Tuning a minibinder against a Corynebacterium L,D-transpeptidase

The target was an L,D-transpeptidase from Corynebacterium, possibly a single domain of it: LEPRALAVDVDARPRPEPCPASARACVDIDGQRTWLQEGGQVSYGPVQISSGSPGPDTETPRGSFRVTYKVRDEISREFNNAPMPYAVYFTYNSHAFHEGNPNVPSAGCIHLSHDAAVTFFDSLQPGDEVFIY

The starting design was an 84-residue minibinder: SFEEELERYLREMEQVDRDDPQAKQEFLRRAQDYFRRVAAAGGLSASFKQQLRRFMYRIMQIFFSRRERRDQMEEIERLDRALD

The two are predicted to dock like this:
Amino acid sequence: LEPRALAVDVDARPRPEPCPASARACVDIDGQRTWLQEGGQVSYGPVQISSGSPGPDTETPRGSFRVTYKVRDEISREFNNAPMPYAVYFTYNSHAFHEGNPNVPSAGCIHLSHDAAVTFFDSLQPGDEVFIY
Amino acid sequence: SFEEELERYLREMEQVDRDDPQAKQEFLRRAQDYFRRVAAAGGLSASFKQQLRRFMYRIMQIFFSRRERRDQMEEIERLDRALD
Repeated sequence: LEPRALAVDVDARPRPEPCPASARACVDIDGQRTWLQEGGQVSYGPVQISSGSPGPDTETPRGSFRVTYKVRDEISREFNNAPMPYAVYFTYNSHAFHEGNPNVPSAGCIHLSHDAAVTFFDSLQPGDEVFIY
Repeated sequence: SFEEELERYLREMEQVDRDDPQAKQEFLRRAQDYFRRVAAAGGLSASFKQQLRRFMYRIMQIFFSRRERRDQMEEIERLDRALD
């Protein structure tokens, strides 16, 4: 029996994933989950998150972003000196992953539990693509 | 050096009277000139690039509302890419 290598091309994945293989971190806003990946394969997660409340000034933006800057012990001046541990920024408009309560909406940042926040902080580097859908 | 200049800008930034539009405008003009000069020089260490990104981030936080920052995003991203 001949193999079916011609009929099933690995490039024709059976269900599309909005997150491109080039992204290092992916965020599913509607599913309220995030994961890390390498070459399109999940390497950590998915884990539960919370994200921004609805509204033009509070919602987490969708699209492709790049990690810009990281701060382990960040304090948010914008949010009344709230701690943002393990902050990984991906916009210059104050959007970051950070440790927080994944059951409480944010003003745009992505809340991760402690273990996830540490893992994201240690894994992501400036320039890495973050894709949010 | 560019590093010494950056340290001065970081200190000065915390002292700018945000209720004085002329002081704000003058600081931002000088910062923009500084970024242009640094980008043109090239050859920046990874550590110094990260310090520059911190400075860009702090400028956006200190001198622009979240809505105003949306208007600046294309330009600041262009500056960020120019550091590479």

All structures and binding changes described here were predicted by computer, not observed in experiments.

The first candidate, R67M, replaced an arginine on the binder's helix 4 that formed a salt bridge with target Asp57. Predicted affinity fell sharply. The binder could no longer be placed reliably, perhaps because methionine has no charge to pair with the aspartate.

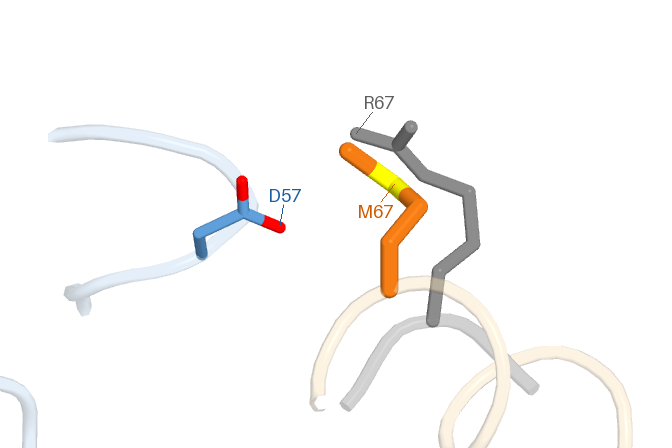
R67M beside target Asp57, with the old side chain gray, the new one orange and the target blue. Throughout, dashed lines are the polar contacts of just the one model drawn; only those that persist from model to model count as bonds in the text.

R67Y swapped the same Asp57 partner for tyrosine. Predicted binding was greatly reduced relative to the starting design. Again no convincing complex emerged, suggesting that a ring and hydroxyl could not stand in for the positive charge.

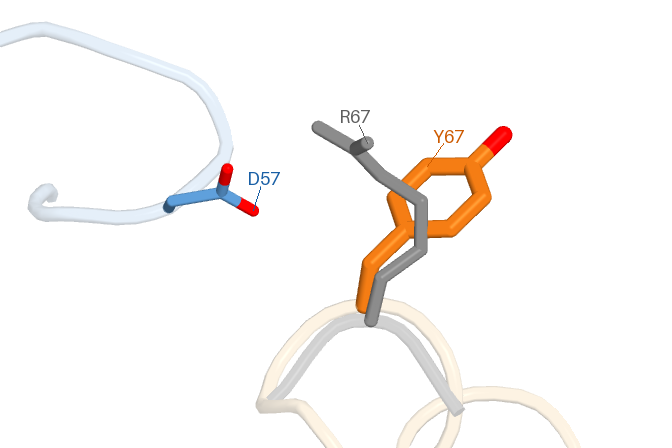
R67Y with target Asp57.

On helix 3, Q50M changed a glutamine that rested against target Pro126. It was predicted to be neutral and was not kept. Methionine touched both Pro126 and target Tyr69, but the extra reach apparently added little.

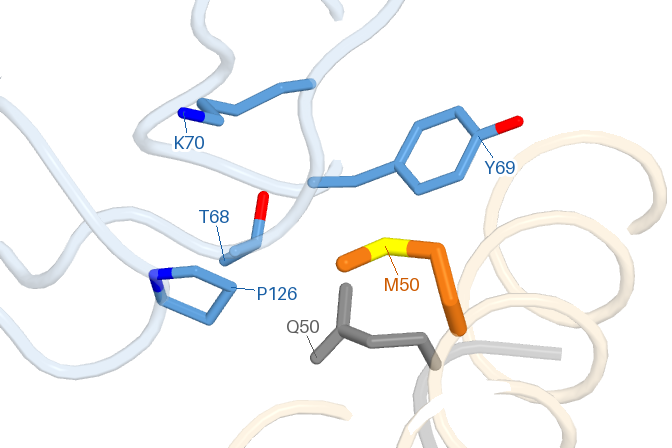
Q50M with target Thr68, Tyr69, Lys70 and Pro126.

Q50K put lysine at the same spot beside Pro126. The change was predicted to destabilize the complex. The binder's position became uncertain, possibly because a charge suits this nonpolar contact less well than glutamine or methionine does.

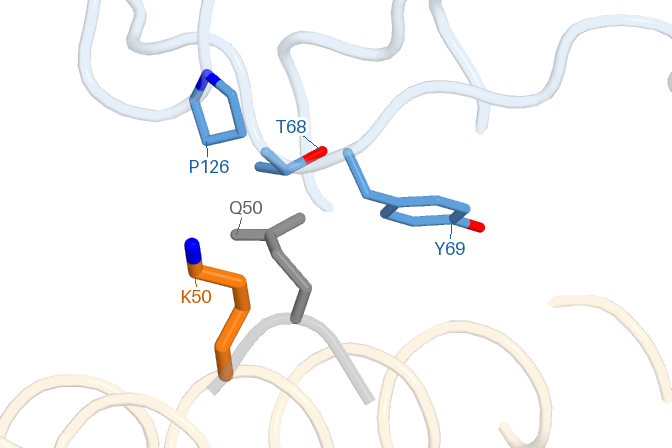
Q50K with target Thr68, Tyr69 and Pro126.

I76A trimmed a helix 4 isoleucine that leaned on target Tyr92. Predicted affinity rose, making this the best design so far. Alanine still touched Tyr92 and binder Met60 joined it, although binder Arg66 lost a hydrogen bond to the backbone of target Asn93. The smaller side chain may have let the tyrosine settle between the two helices.

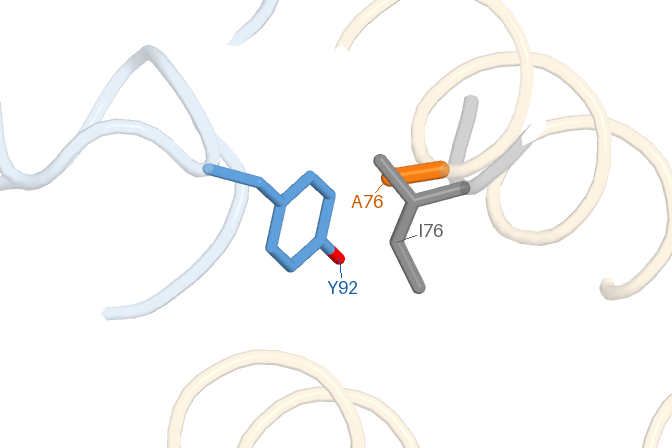
I76A with target Tyr92.

The next candidate added Q50N, Y57F, I62K and E77Q. Binder Gln50 touched target Pro126 and hydrogen-bonded to the Thr68 backbone, while binder Tyr57 hydrogen-bonded to target Tyr89 and lay against Tyr89, Tyr92 and Ser94. Binder Ile62 had no lasting contact, and Glu77 grazed target Phe65 and Tyr92. Predicted binding was improved, and all four changes were carried forward.

Asn50 stayed on Pro126, Phe57 nestled among target Tyr69, Tyr89 and Tyr92, and Lys62 remained off the interface. Gln77 met Phe65 and hydrogen-bonded to the backbone of target Ser64. Aromatic packing and this new bond may have outweighed binder Arg53 approaching the similarly charged target Arg66, but this candidate could not separate the contributions.

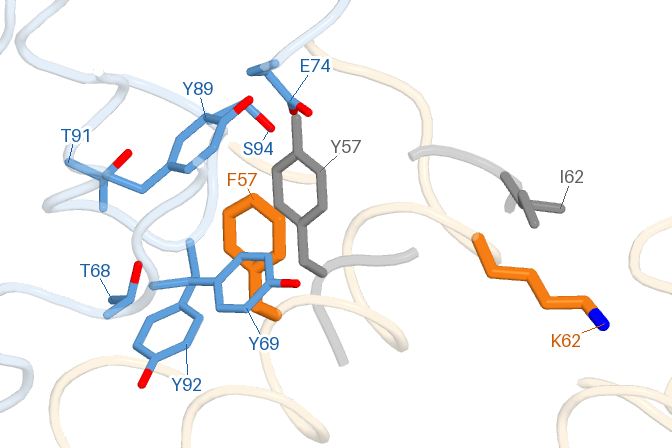
Y57F and I62K, with target residues including Tyr69, Tyr89 and Tyr92.

F57I, M60N, R69H and R81W came together. Binder Phe57 sat among the target tyrosines and Met60 touched Tyr92. Arg69 paired with target Glu78 and hydrogen-bonded to Asn93, and Arg81 bonded to the Ser64 backbone near target Arg66. The set was predicted to be strongly deleterious. No dependable arrangement was found, and lost packing or the lost salt bridge could have been responsible.

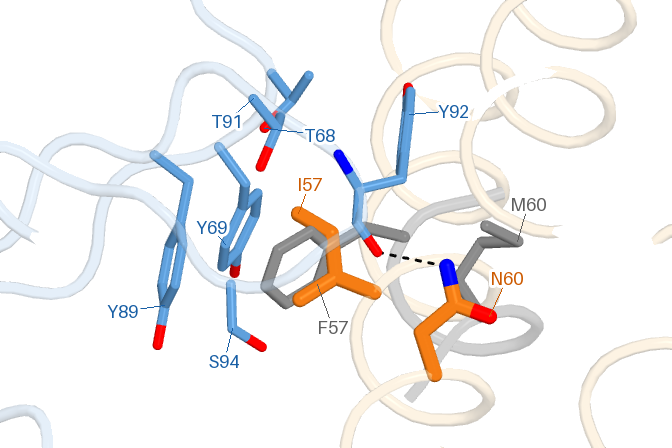
F57I and M60N, with target residues including Tyr69, Tyr89 and Tyr92.

R66K altered binder Arg66, which hydrogen-bonded to the backbones of target Asp57 and Ala107, touched Phe79, and bonded through its own backbone to Asn93. Predicted binding was essentially unchanged, so arginine stayed. Lysine kept only the Asn93 bond, but a new salt bridge from binder Asp80 to target Arg66 may have compensated.

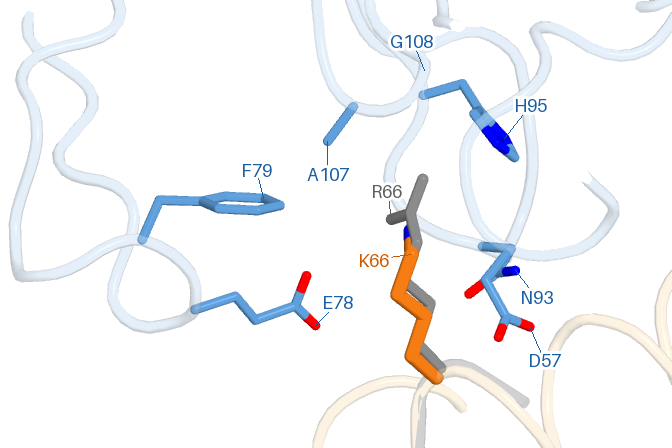
R66K, with target residues including Asp57, Phe79, Asn93 and Ala107.

Another candidate combined F57R, R66N, R70Q and A76K. Binder Phe57 and Ala76 both touched target Tyr92, binder Arg66 held the Asp57 and Ala107 backbones, and Arg70 engaged target Pro56 and formed a salt bridge with Asp57. Predicted affinity fell steeply. There was no trustworthy structure to explain why, but adding charges beside the tyrosines while removing two bonding arginines was plausibly costly.

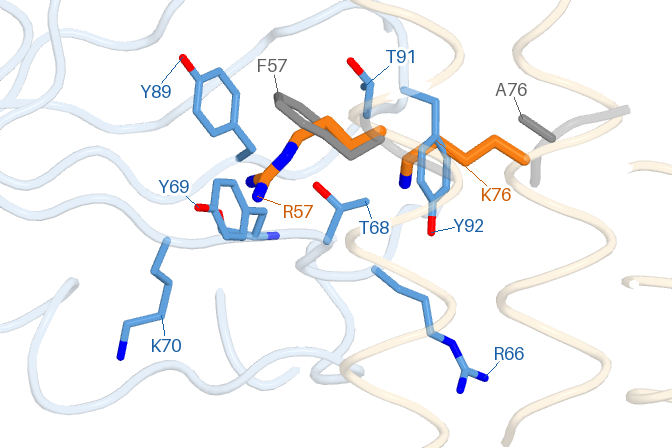
F57R and A76K laid onto the earlier design's pose, with target residues including Tyr69, Tyr89 and Tyr92.

F57Y, R69N, R70K and R81L changed the phenylalanine in the tyrosine cluster and the arginines that reached target Glu78, Asp57 and Ser64, respectively. Together they were predicted to destabilize the complex severely. The binding geometry was left unresolved, and no single change could be blamed.

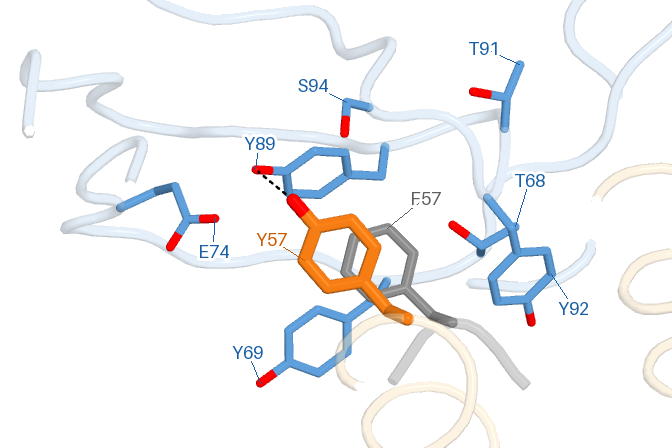
F57Y, with target residues including Tyr69, Glu74, Tyr89 and Tyr92.

M73G removed a helix 4 side chain that lay across target Thr91 and Asn93. Predicted affinity held about level, and methionine was retained. Glycine only brushed Tyr92, and the binder lost its Met60 contact and hydrogen bonds to Asn93. Gains elsewhere, including a bond from binder Asn50 to the Pro126 backbone, may have balanced this.

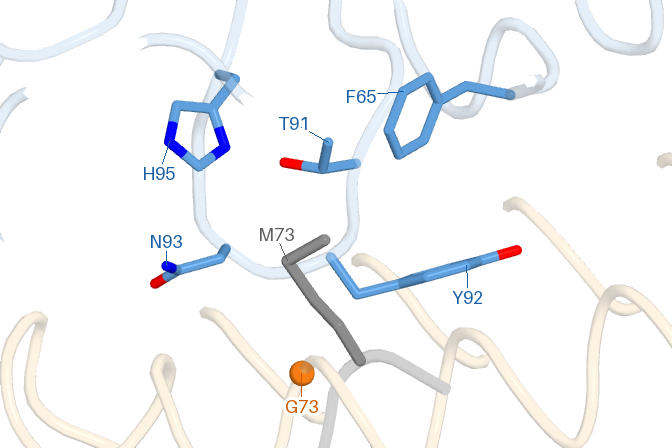
M73G, with target residues including Thr91, Tyr92 and Asn93.

F57W enlarged the ring lying among target Tyr69, Tyr89 and Tyr92. Predicted binding was reduced. Tryptophan touched the same tyrosines, but binder Gln77 lost its bond to Ser64 as other contacts formed, hinting that the extra bulk shifted the binder.

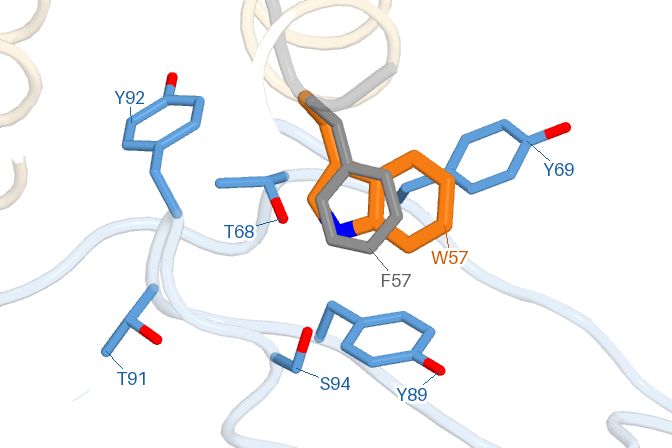
F57W, with target residues including Tyr69, Tyr89 and Tyr92.

M60F replaced the helix 3 methionine beside target Tyr92. The change was predicted to be neutral and was dropped. Phenylalanine made the same contact, so either nonpolar side chain seemed adequate.

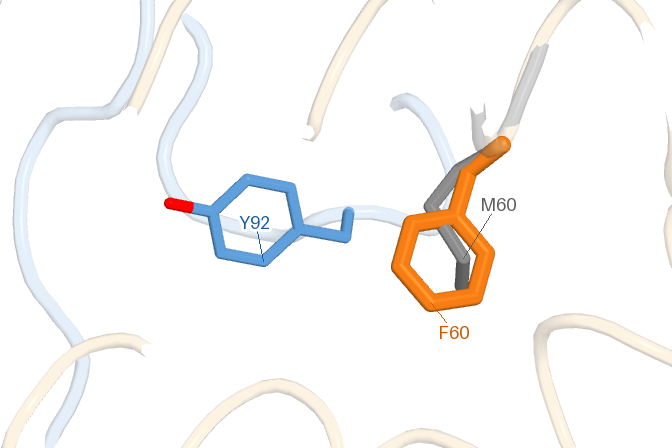
M60F with target Tyr92.

R54F exchanged a helix 3 arginine that lay along target Tyr69. Predicted affinity hardly moved, leaving the best design so far in place. Phenylalanine also rested on Tyr69, apparently offering nothing beyond what arginine supplied.

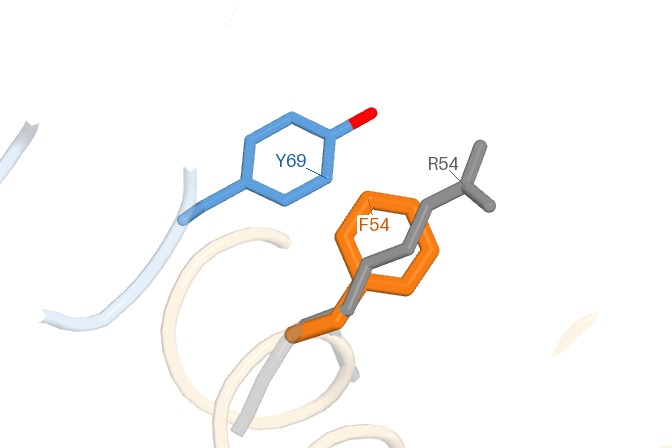
R54F with target Tyr69.

R54T put threonine in place of that same arginine on Tyr69. It was predicted to stabilize the complex and became the best design so far. Thr54 kept the contact and hydrogen-bonded to the backbone of target Thr68. Binder Asn50 gained a bond to the Pro126 backbone, although binder Arg66 and Arg70 lost bonds to target Asn93 and Pro56. A short side chain with a hydroxyl probably fitted close to the target backbone in a way that neither larger residue could.

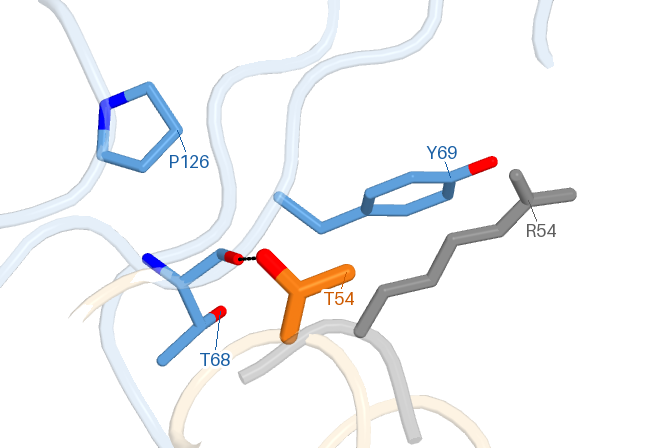
R54T with target Thr68, Tyr69 and Pro126.

N50R, T54R, F57Y and A76I followed. Binder Asn50 and Thr54 bonded to the target backbone at Pro126 and Thr68, Phe57 filled the tyrosine cluster, and Ala76 touched Tyr92. Predicted binding was greatly reduced. Arg50 had no stable contact and Arg54 only skimmed Tyr69, while Tyr57 hydrogen-bonded to Tyr89 and Ile76 stayed on Tyr92. Losing the backbone bonds likely contributed, though any of the four changes could have mattered.

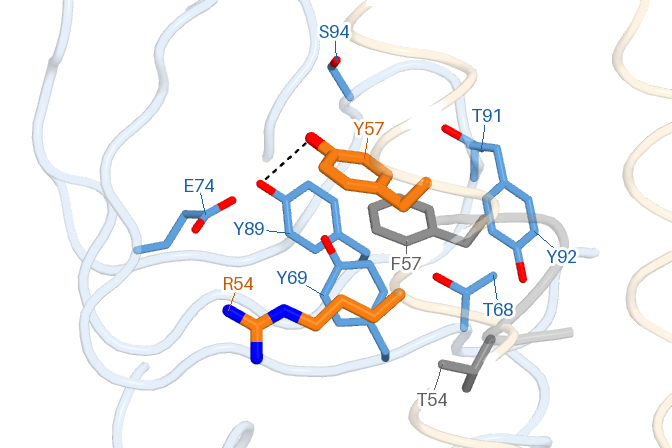
F57Y and T54R, with target residues including Thr68, Tyr69 and Tyr89.

The next candidate carried R58I, R69K, R70H and M73Q. Binder Arg58 touched target Tyr69, Arg69 and Arg70 paired with target Glu78 and Asp57, and Met73 covered target Pro61, Thr91, Asn93 and His95. The set was predicted to be neutral and was not adopted. Ile58 kept the Tyr69 contact and Lys69 the Glu78 salt bridge. His70 lost the Asp57 pairing, but its backbone bonded to Asn93, and Gln73 bonded to the Tyr92 and Asn93 backbones, perhaps making an even trade.

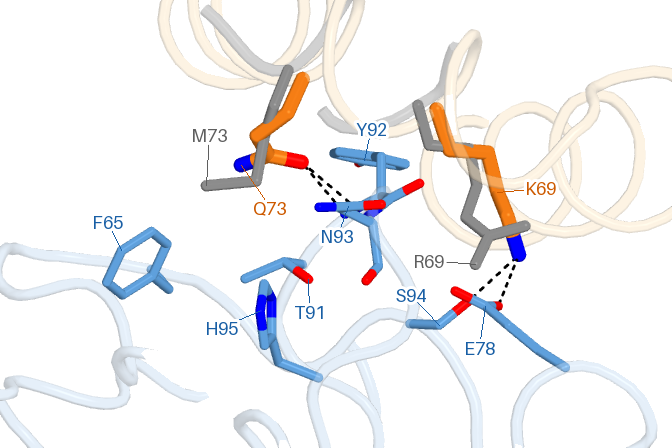
M73Q and R69K, with target residues including Glu78, Tyr92 and Asn93.

F57Y alone added a hydroxyl to the ring that contacted target Thr68, Tyr69, Tyr89 and Tyr92. Predicted affinity fell sharply. Tyrosine kept the same neighbors, binder Gln61 switched its hydrogen bond from Tyr89 to target Ser94, and binder Arg69 also bonded to Ser94. These contacts did not explain so large a loss, though burying a hydroxyl may have been costly.

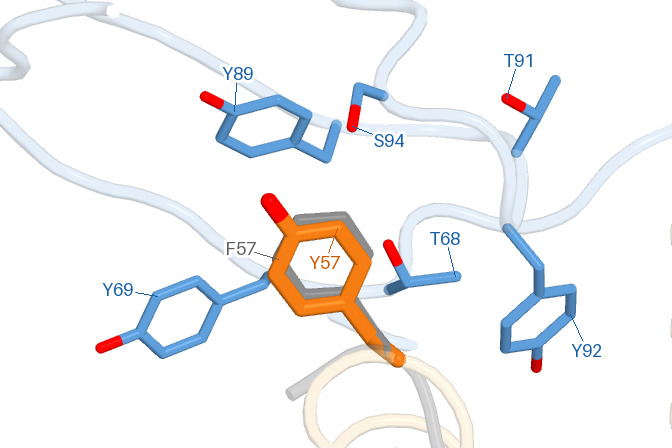
F57Y, with target residues including Thr68, Tyr89, Tyr92 and Ser94.

The best design overall carried Q50N, R54T, Y57F, I62K, I76A and E77Q. Its interface was modelled with confidence, and its predicted binding was greatly improved over the start.

Final sequence: SFEEELERYLREMEQVDRDDPQAKQEFLRRAQDYFRRVAAAGGLSASFKNQLRTFMFRIMQKFFSRRERRDQMEEAQRLDRALD

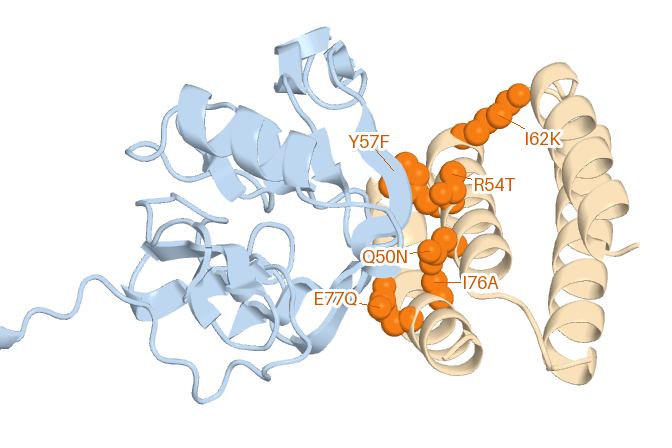
The final complex, with the target pale blue, the binder pale orange and the side chains that differ from the start as orange spheres.

Against this target, the predictions favored a binder that fits closely around target Tyr69, Tyr89 and Tyr92. That meant phenylalanine at binder position 57, a small alanine at 76, and methionine or phenylalanine at 60. Threonine at 54 secured a bond to the target backbone. Asn50 and Gln77 also sat well at the interface, though neither was tested alone.

On helix 4, the favored design set Arg69 and Arg70 against target Glu78 and Asp57. Binder Arg67 was best left alone, since both replacements were predicted to be very costly in the starting design, even though its salt bridge was absent from the final interface. Binder positions 66 and 73 were more forgiving. The predictions argued against tyrosine or tryptophan at 57, lysine at 50, and changing Phe57 together with several helix 4 arginines.